# Substitutions in an antibody Fv against a Pleckstrin homology domain protein

The target is a bacterial Pleckstrin homology domain-containing protein from Candidatus Marsarchaeota group 1.

Target sequence: MAHTLKIEGDTLILEFKGLEQVAALKTRLEFKLKNITKVSTEPHKWIEGLRVAGAGLPGVIKEGSYVVSGKRVFFAMRHPEKCVTIEFENEEYDAIVVEVDDRQSVVEQIKSAIS

Starting Fv, numbered sequentially along each chain: VH: QVQLVESGGGSVQPGRSLRLSCEASGFTSAPLASHWVRQPPGKGLEWVSSILKIDDEIAYADSVKGRFTISRDNARNSLYLQMNSLRLEDTAFYYCAKGEMPSNPPGQIEIYWGQGTLVTVSS VL: QSVLTQPPSASGTPGQRVTISCSGSSSNIGRALLYWYQQLPGTAPKLLIYRDNNRPSGVPDRFSGSRSGTSASLAISGLRSEDEADYYCAAYDFSPPKSNVFGTGTKVTVL

In silico complex, binder last:
Amino acid sequence: MAHTLKIEGDTLILEFKGLEQVAALKTRLEFKLKNITKVSTEPHKWIEGLRVAGAGLPGVIKEGSYVVSGKRVFFAMRHPEKCVTIEFENEEYDAIVVEVDDRQSVVEQIKSAIS
Amino acid sequence: QVQLVESGGGSVQPGRSLRLSCEASGFTSAPLASHWVRQPPGKGLEWVSSILKIDDEIAYADSVKGRFTISRDNARNSLYLQMNSLRLEDTAFYYCAKGEMPSNPPGQIEIYWGQGTLVTVSS
Amino acid sequence: QSVLTQPPSASGTPGQRVTISCSGSSSNIGRALLYWYQQLPGTAPKLLIYRDNNRPSGVPDRFSGSRSGTSASLAISGLRSEDEADYYCAAYDFSPPKSNVFGTGTKVTVL
Repeated sequence: MAHTLKIEGDTLILEFKGLEQVAALKTRLEFKLKNITKVSTEPHKWIEGLRVAGAGLPGVIKEGSYVVSGKRVFFAMRHPEKCVTIEFENEEYDAIVVEVDDRQSVVEQIKSAIS
Repeated sequence: QVQLVESGGGSVQPGRSLRLSCEASGFTSAPLASHWVRQPPGKGLEWVSSILKIDDEIAYADSVKGRFTISRDNARNSLYLQMNSLRLEDTAFYYCAKGEMPSNPPGQIEIYWGQGTLVTVSS
Repeated sequence: QSVLTQPPSASGTPGQRVTISCSGSSSNIGRALLYWYQQLPGTAPKLLIYRDNNRPSGVPDRFSGSRSGTSASLAISGLRSEDEADYYCAAYDFSPPKSNVFGTGTKVTVL
């Protein structure tokens, strides 16, 4: 998948490149770090909610905005075991599920940034 | 303007309890992290306990674990430290510290400290 | 509890540059962003540098920070008498029990 997740100043940035920009219908998403409420390496509840809502099979490529259990969730996921989940308050999305190269490193960077 | 005011310090005998409070004003949202930090007279800073906004994660220094309890009341903008089974080595100035990302100016971090409250444990 | 190692003292004459080292490990400085605090005599600490090298409003640009590997440095250029204080580095430590850690402190004296 051709996206990056990075921190700049007070902002968490999910940036899409190449053909993923077309699939995502976006070039980037921005979230305020202060609005993050949870960070996890366990996307199971969002994937199961997606399956219960009839939006396809878990483990297949998921790209874009979905409604899961009444919440708006953005997925950028091919391999669930490589994903981090981030939950928000006061943002366009209630959560994002994003595939990254090193899940633990992302969790640590976010927690370090809010010291 | 953000202000932090600690209270509840005093002199007590070993084995007794004290409860510290930190009243905050001027924050525009819940703090990202809230901390208790102590400093024995004439010595360096020592972290005691924290609550993070993310996951409501609480942590304690090993020296106070099981004896001290951090808590907060978001409706009152208050942070607390319940200190039980106090020991001589708990004698210190106790500071609260809170981190924020203010909206103006954007992109900055502020960490605010109170002026501290003295806890003296002596027989 | 882990601590970050700083020299106990540093000194200089007015106008000189003073540097303060801060040494840690891969579980703290190697992964976490670094903070510096200034503590004037008889006062609470004050944030001096956040996230390795950023100054809050009101901190003069003669204070600068850097971080590399498991070490960090605070530099004070154009040393002034009002810079006489204790300086502490701090970082989050990801090793259990996952705590914030402070440096041992450096007393800066202006000669």

All structures and outcomes here are computed predictions, untested by experiment.

## Step 1: Heavy-chain Ile54→Leu and Ile109→Leu, light-chain Phe94→Tyr

Ile54, in CDR-H2, nestles against target Ile36, Lys38, Val39 and Ile114. Ile109, in CDR-H3, grazes target Ala113, and Phe94, in CDR-L3, rests on target Glu108 and Ser112.

With these substitutions, predicted binding is far down against the starting design, which remains the running best. The variant cannot be placed reliably on the target. Even conservative changes may spoil a close fit, though none can be singled out here.

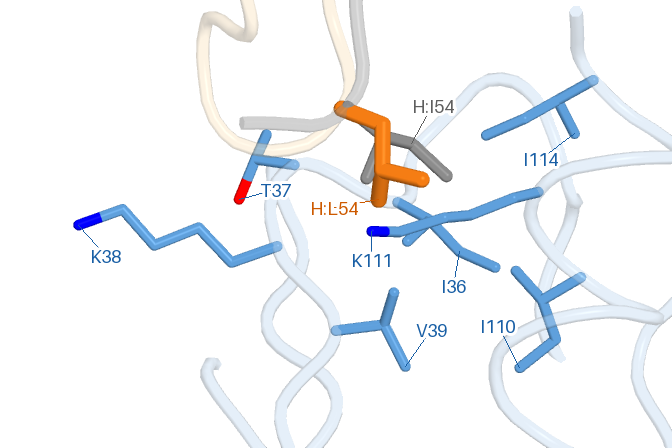
Heavy-chain Ile54→Leu, with the old side chain gray, the new one orange, and target residues including Ile36, Val39 and Ile114 blue. Throughout, dashed lines are the polar contacts of just the one model drawn; some don't hold up in repeat predictions, and the text doesn't count them.

## Step 2: Heavy-chain Ser29→Thr and Gly107→Arg, light-chain Tyr35→Thr

All three original residues make only glancing contact: Ser29 (CDR-H1) with target Lys34, Gly107 (CDR-H3) with target Asp10, and Tyr35 (CDR-L1) with target Ser112, Ala113 and Ser115.

The binder's predicted grip is tightened, and all three substitutions enter the running best. Thr29 leans on target Lys34, while Arg107 lies against target Asp10 and forms a backbone hydrogen bond with it. Thr35 makes no lasting contact, and heavy-chain Met101 leaves target Ile114. This step alone cannot divide the credit.

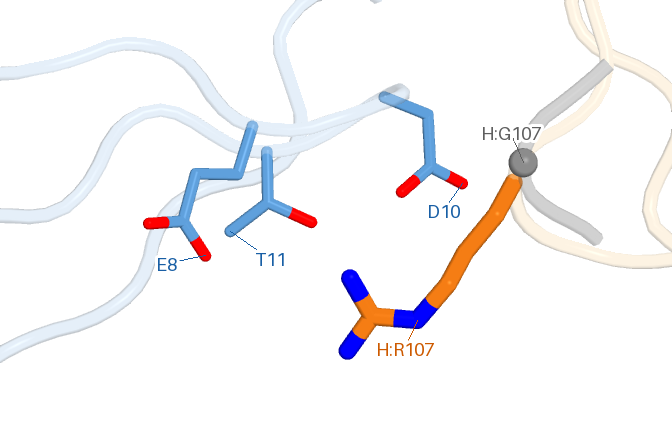
Heavy-chain Gly107→Arg beside target Glu8, Asp10 and Thr11.

## Step 3: Light-chain Arg51→Glu

Arg51, in CDR-L2, hydrogen-bonds to the backbone of target Gly9 and Ala113, linking a loop to a helix, and also presses against that alanine.

Here is what the substitution does: it sharply lowers predicted affinity, so Arg51 stays. No dependable binding arrangement emerges. Arginine can donate hydrogen bonds to backbone carbonyls and charged glutamate cannot, which probably explains the loss.

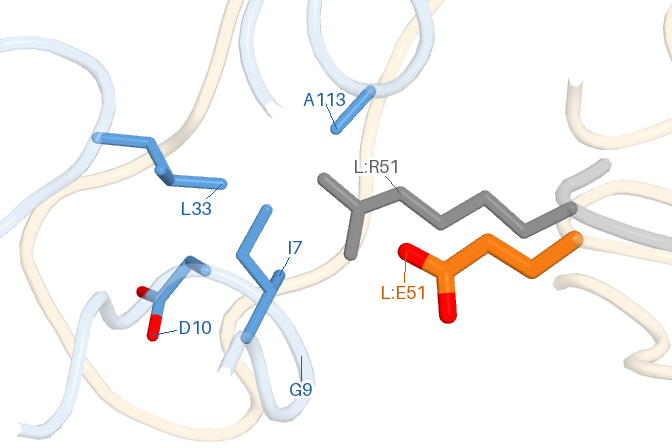
Light-chain Arg51→Glu, overlaid on the earlier pose near target Gly9, Asp10 and Ala113.

## Step 4: Light-chain Thr35→Tyr

Thr35 has no stable partner on the target, and this substitution restores the original tyrosine.

The change is likely detrimental to binding relative to the running best, and is dropped. Tyr35 only skims target Ser112, Ala113 and Ser115, while heavy-chain Thr29 loses its packing against target Lys34. In these surroundings, the ring seems to add bulk with little return.

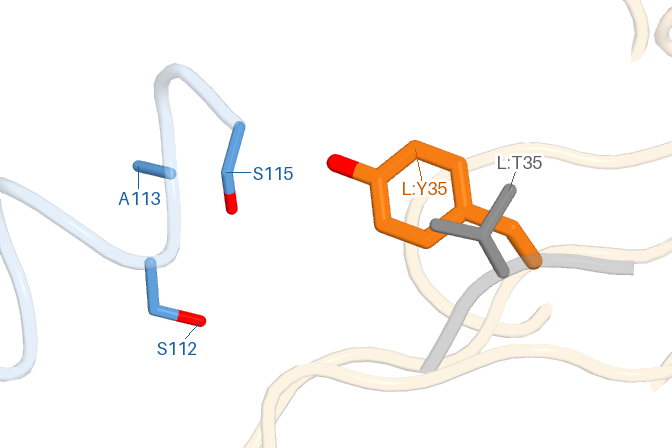
Light-chain Thr35→Tyr beside target Ser112, Ala113 and Ser115.

## Step 5: Heavy-chain Ala33→Ser

Ala33, in CDR-H1, sits against target Ser115.

With serine here, predicted binding is about flat against the running best, which keeps alanine. Ser33 brushes target Ile114 and Ser115, and light-chain Arg31 gains packing with target Glu108. The site appears to accept either small side chain.

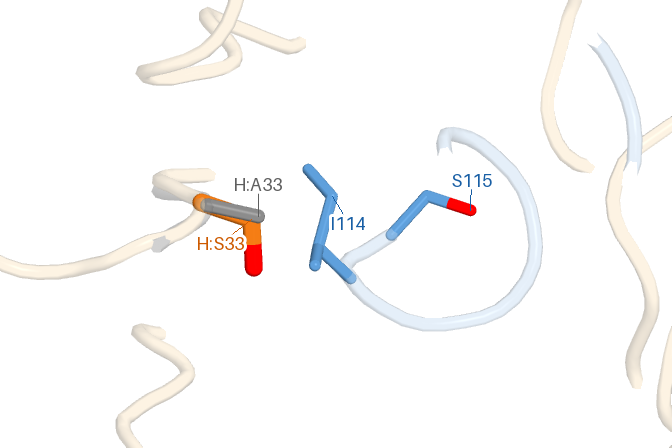
Heavy-chain Ala33→Ser beside target Ile114 and Ser115.

## Step 6: Light-chain Arg31→Glu, Arg51→Glu and Asn100→Asp

Arg31 (CDR-L1) forms a salt bridge with target Glu108, Arg51 holds the backbone of target Gly9 and Ala113, and Asn100 (CDR-L3) just reaches target Ser115.

The modelled grip is greatly loosened, and the running best stands. No trustworthy complex is found. Arg51→Glu was very damaging alone and could suffice here; repulsion between Glu31 and target Glu108 may add to it.

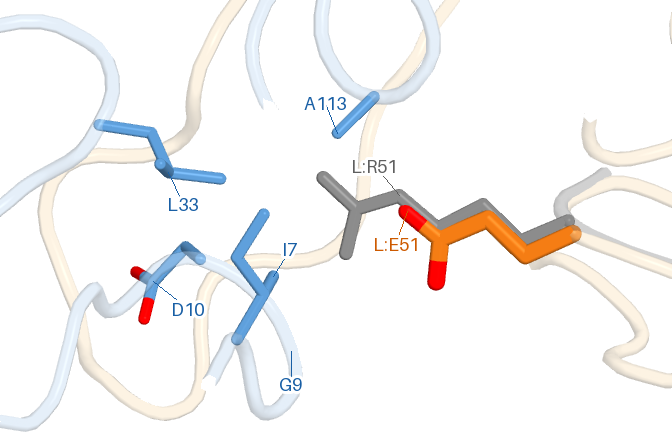
Light-chain Arg51→Glu, superimposed on the earlier pose near target Gly9, Asp10 and Ala113.

## Step 7: Heavy-chain Asp55→Glu

Asp55, in CDR-H2, engages a target strand: it pairs backbone to backbone with Thr37, lies against Lys38 and hydrogen-bonds to the backbone of Val39. It also forms a salt bridge with target Lys111.

This substitution lowers computed affinity steeply and is discarded. The variant's position on the target is uncertain. Since the charge is unchanged, the likely problem is reach: an extra methylene would displace a carboxylate that serves both strand and lysine.

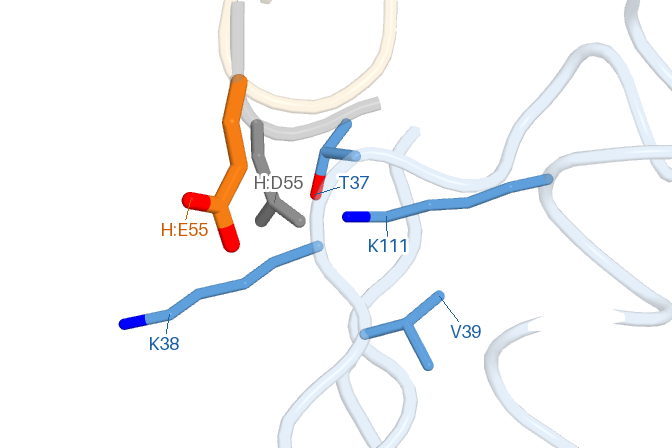
Heavy-chain Asp55→Glu among target Thr37, Lys38, Val39 and Lys111.

## Step 8: Heavy-chain Arg107→Gly, light-chain Thr35→Tyr

Arg107 meets target Asp10 through packing and a backbone hydrogen bond, while Thr35 has no regular contact.

The pair is expected to be detrimental to binding, leaving the running best unchanged. Gly107 keeps the hydrogen bond but loses the packing, and Tyr35 again only grazes the target. Tyrosine alone was unfavorable in step 4, so glycine need not be responsible.

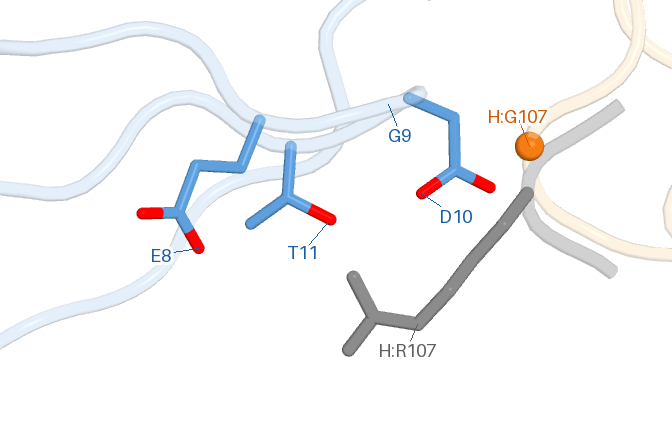
Heavy-chain Arg107→Gly beside target Glu8, Gly9, Asp10 and Thr11.

## Step 9: Heavy-chain Ala33→Ser and Arg107→Gly

Ala33 rests on target Ser115, and Arg107 engages target Asp10.

With both replaced, predicted binding is roughly level with the running best, and neither change is kept. Ser33 faintly contacts target Ile114, as Gly107 does target Gly9 and Asp10. Heavy-chain Met101 regains target Ile114, while some packing against target Lys34 and Ala113 disappears. Since Ser33 alone was neutral, the arginine side chain seems dispensable here.

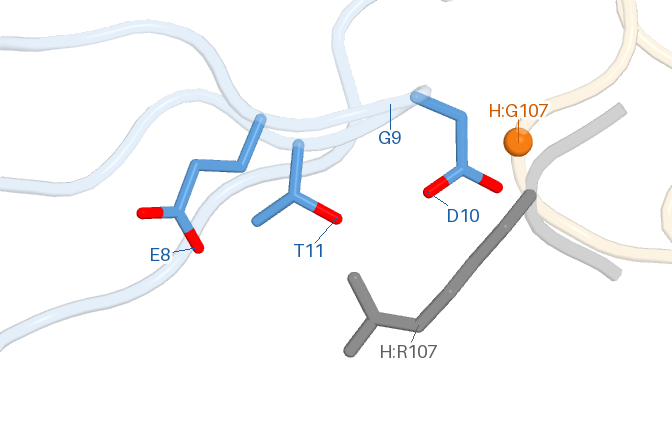
Heavy-chain Arg107→Gly near target Glu8 through Thr11.

## Step 10: Heavy-chain Ala33→Tyr and Ile109→Leu, light-chain Ala32→Thr

Ala33 abuts target Ser115. Ile109 lightly touches target Ala113, as Ala32 (CDR-L1) does target Ser112.

The predicted grip is much loosened, so all three are dropped. The Fv finds no convincing placement. Tyrosine may be too large for a site that accepts alanine and serine, but Ile109→Leu also featured in the loss at step 1, so the cause stays open.

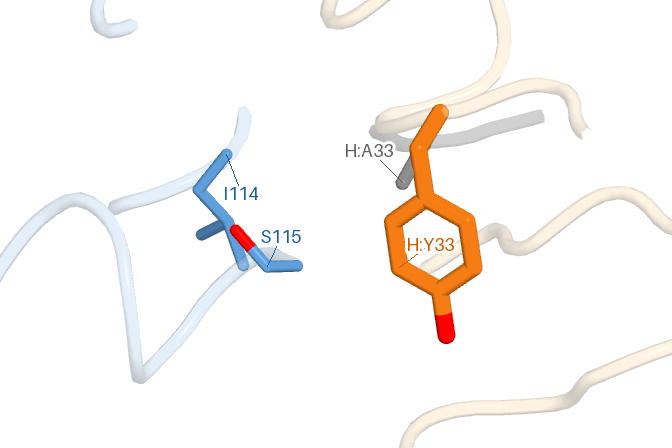
Heavy-chain Ala33→Tyr beside target Ile114 and Ser115.

## Step 11: Heavy-chain Ala33→Ser, light-chain Thr35→Tyr

Ala33 contacts target Ser115, whereas Thr35 lacks a consistent partner.

Together the substitutions lower predicted affinity, and the running best holds. Both new residues merely brush the end of the target's last helix and its Ser115. This fits steps 4 and 5: a neutral serine apparently cannot offset the tyrosine.

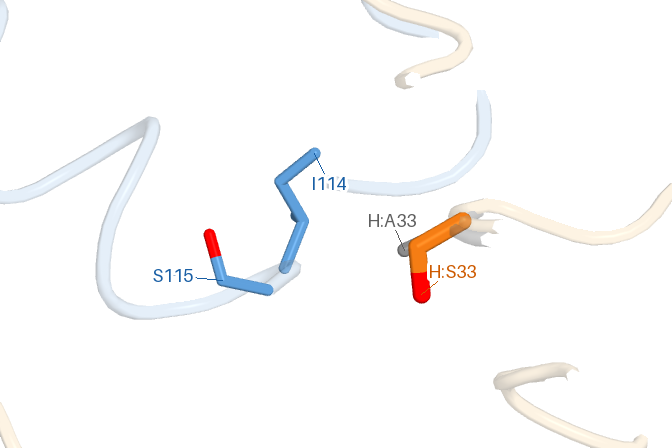
Heavy-chain Ala33→Ser near target Ile114 and Ser115.

## Step 12: Heavy-chain Gly99→Ser, light-chain Thr35→Tyr

Neither Gly99, in CDR-H3, nor Thr35 makes sustained contact with the target.

The pair is predicted to benefit binding, and both join the running best. Ser99 hydrogen-bonds to the backbone of target Ile114. Tyr35 now bonds to the backbone of target Ser112 and rests on target Ser115. Heavy-chain Ile109 takes over from heavy-chain Leu52 against target Ile114, and heavy-chain Arg107 releases target Asp10.

Only Ser99 separates this variant from that of step 4, so it makes the difference when tyrosine is present. It plausibly seats the helix end so that both hydroxyls reach exposed carbonyls.

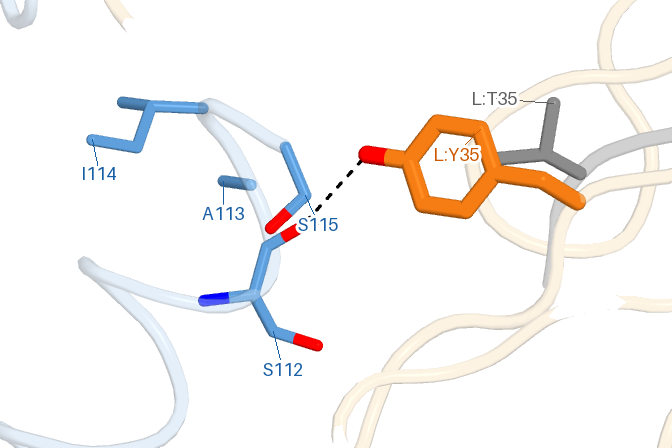
Light-chain Thr35→Tyr beside target Ser112, Ala113, Ile114 and Ser115.

## Step 13: Heavy-chain Glu57→Thr and Met101→Ile

Glu57 (CDR-H2) forms a salt bridge with target Lys111, and Met101 (CDR-H3) lies among target Asp10, Leu33 and Lys34.

With this pair, computed binding is far down against the running best, and neither is retained. The bound geometry is unresolved. Threonine removes a charge, and branched isoleucine lacks methionine's flexible reach; either could be costly.

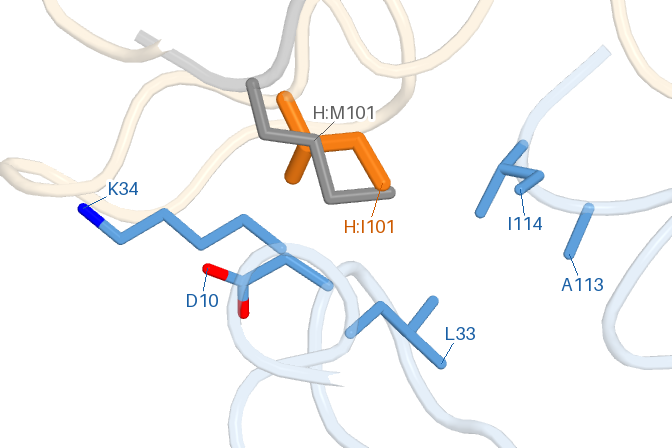
Heavy-chain Met101→Ile near target Asp10, Leu33 and Lys34.

## Step 14: Light-chain Phe94→Asn

The Phe94 ring lies against target Glu108.

The substitution tightens the modelled grip and is carried forward. Asn94 keeps that contact and adds a backbone hydrogen bond to the same glutamate. Light-chain Arg31 trades its salt bridge for a backbone hydrogen bond with target Gln109, which light-chain Leu33 now also touches. Heavy-chain Ile54 gains target Lys111, while heavy-chain Thr29 and Met101 lose target Lys34. A smaller, polar residue probably suits this charged helix face and lets nearby loops resettle.

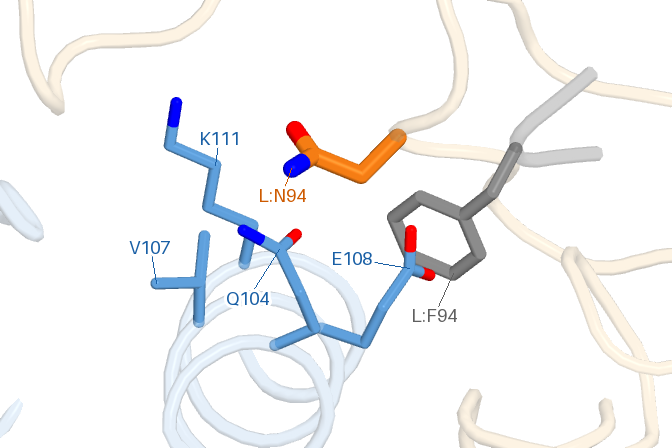
Light-chain Phe94→Asn beside target Gln104, Val107, Glu108 and Lys111.

## Step 15: Heavy-chain Ile54→Val

Ile54 fits between strand and helix, touching target Ile36, Lys38, Val39, Lys111 and Ile114.

Shortening it lowers predicted affinity, so isoleucine stays. Val54 keeps these partners except Lys111. Among other shifts, heavy-chain Gln108 loses target Gly9 and light-chain Leu33 loses target Gln109. Valine likely fills the space less completely.

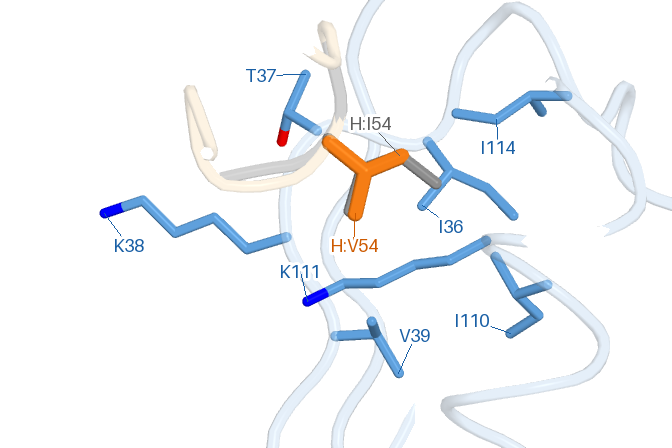
Heavy-chain Ile54→Val among target Ile36, Val39, Lys111 and Ile114.

## Step 16: Heavy-chain His35→Val, Ile54→Leu and Ile109→Glu

His35 (CDR-H1) grazes target Ser115, Ile54 occupies its site between strand and helix, and Ile109 presses on target Ile114.

The trio is expected to be severely detrimental to binding and is set aside. No clear docking emerges to show why. A carboxylate beside hydrophobic target Ile114 is one suspect; another is Leu54, also present in step 1.

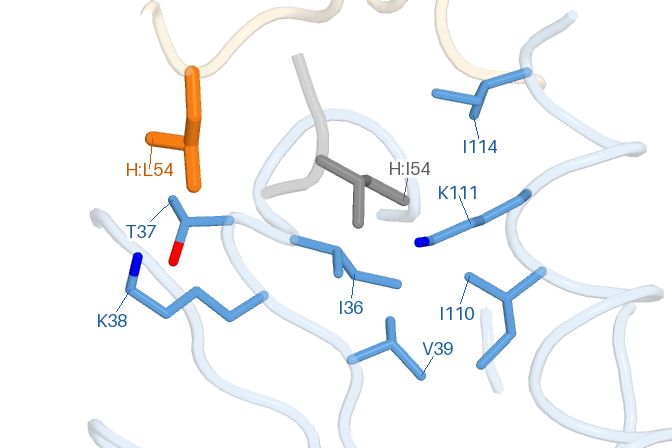
Heavy-chain Ile54→Leu, overlaid on the earlier pose among target Ile36, Val39 and Ile114.

## The final design and the target's preferences

The overall best is the step 14 design, predicted to bind far better than the start. It carries heavy-chain Ser29→Thr, Gly99→Ser and Gly107→Arg, plus light-chain Phe94→Asn. Light-chain Tyr35 is back as it began.

Final Fv: VH: QVQLVESGGGSVQPGRSLRLSCEASGFTTAPLASHWVRQPPGKGLEWVSSILKIDDEIAYADSVKGRFTISRDNARNSLYLQMNSLRLEDTAFYYCAKSEMPSNPPRQIEIYWGQGTLVTVSS VL: QSVLTQPPSASGTPGQRVTISCSGSSSNIGRALLYWYQQLPGTAPKLLIYRDNNRPSGVPDRFSGSRSGTSASLAISGLRSEDEADYYCAAYDNSPPKSNVFGTGTKVTVL

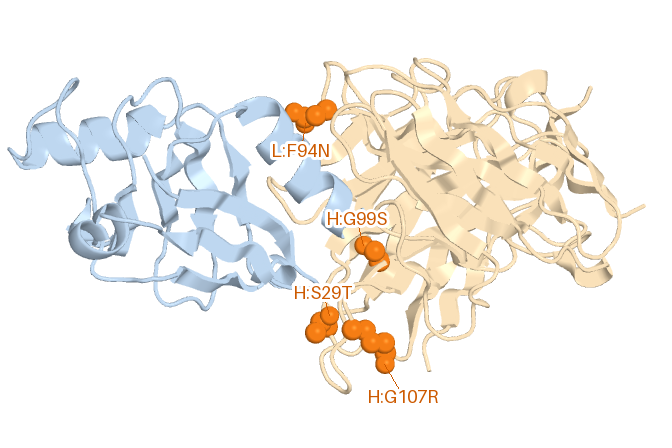
The final complex, with the target pale blue, the binder pale orange, and side chains that differ from the start as orange spheres.

The predictions favor a binder that holds both the target's Thr37–Val39 strand and its Gln104–Ile114 helix. On the heavy chain, this means isoleucine at 54 to fill the gap between them and a short aspartate at 55 to join the strand to target Lys111. Heavy-chain Glu57 and Met101 look worth keeping, though they were only changed together.

At the helix end, the predictions favor hydrogen-bond donors facing the target's backbone: light-chain Arg51, and light-chain Tyr35 when paired with heavy-chain Ser99. Beside target Glu108, light-chain position 94 does better with polar asparagine than with phenylalanine. Heavy-chain position 33 accepts small residues.

The changes to avoid are an acid at light-chain 51, a longer acid at heavy-chain 55 and valine at heavy-chain 54. Tyrosine at heavy-chain 33, leucine at heavy-chain 54 and replacements of heavy-chain Ile109 deserve caution, but were tried only in combinations.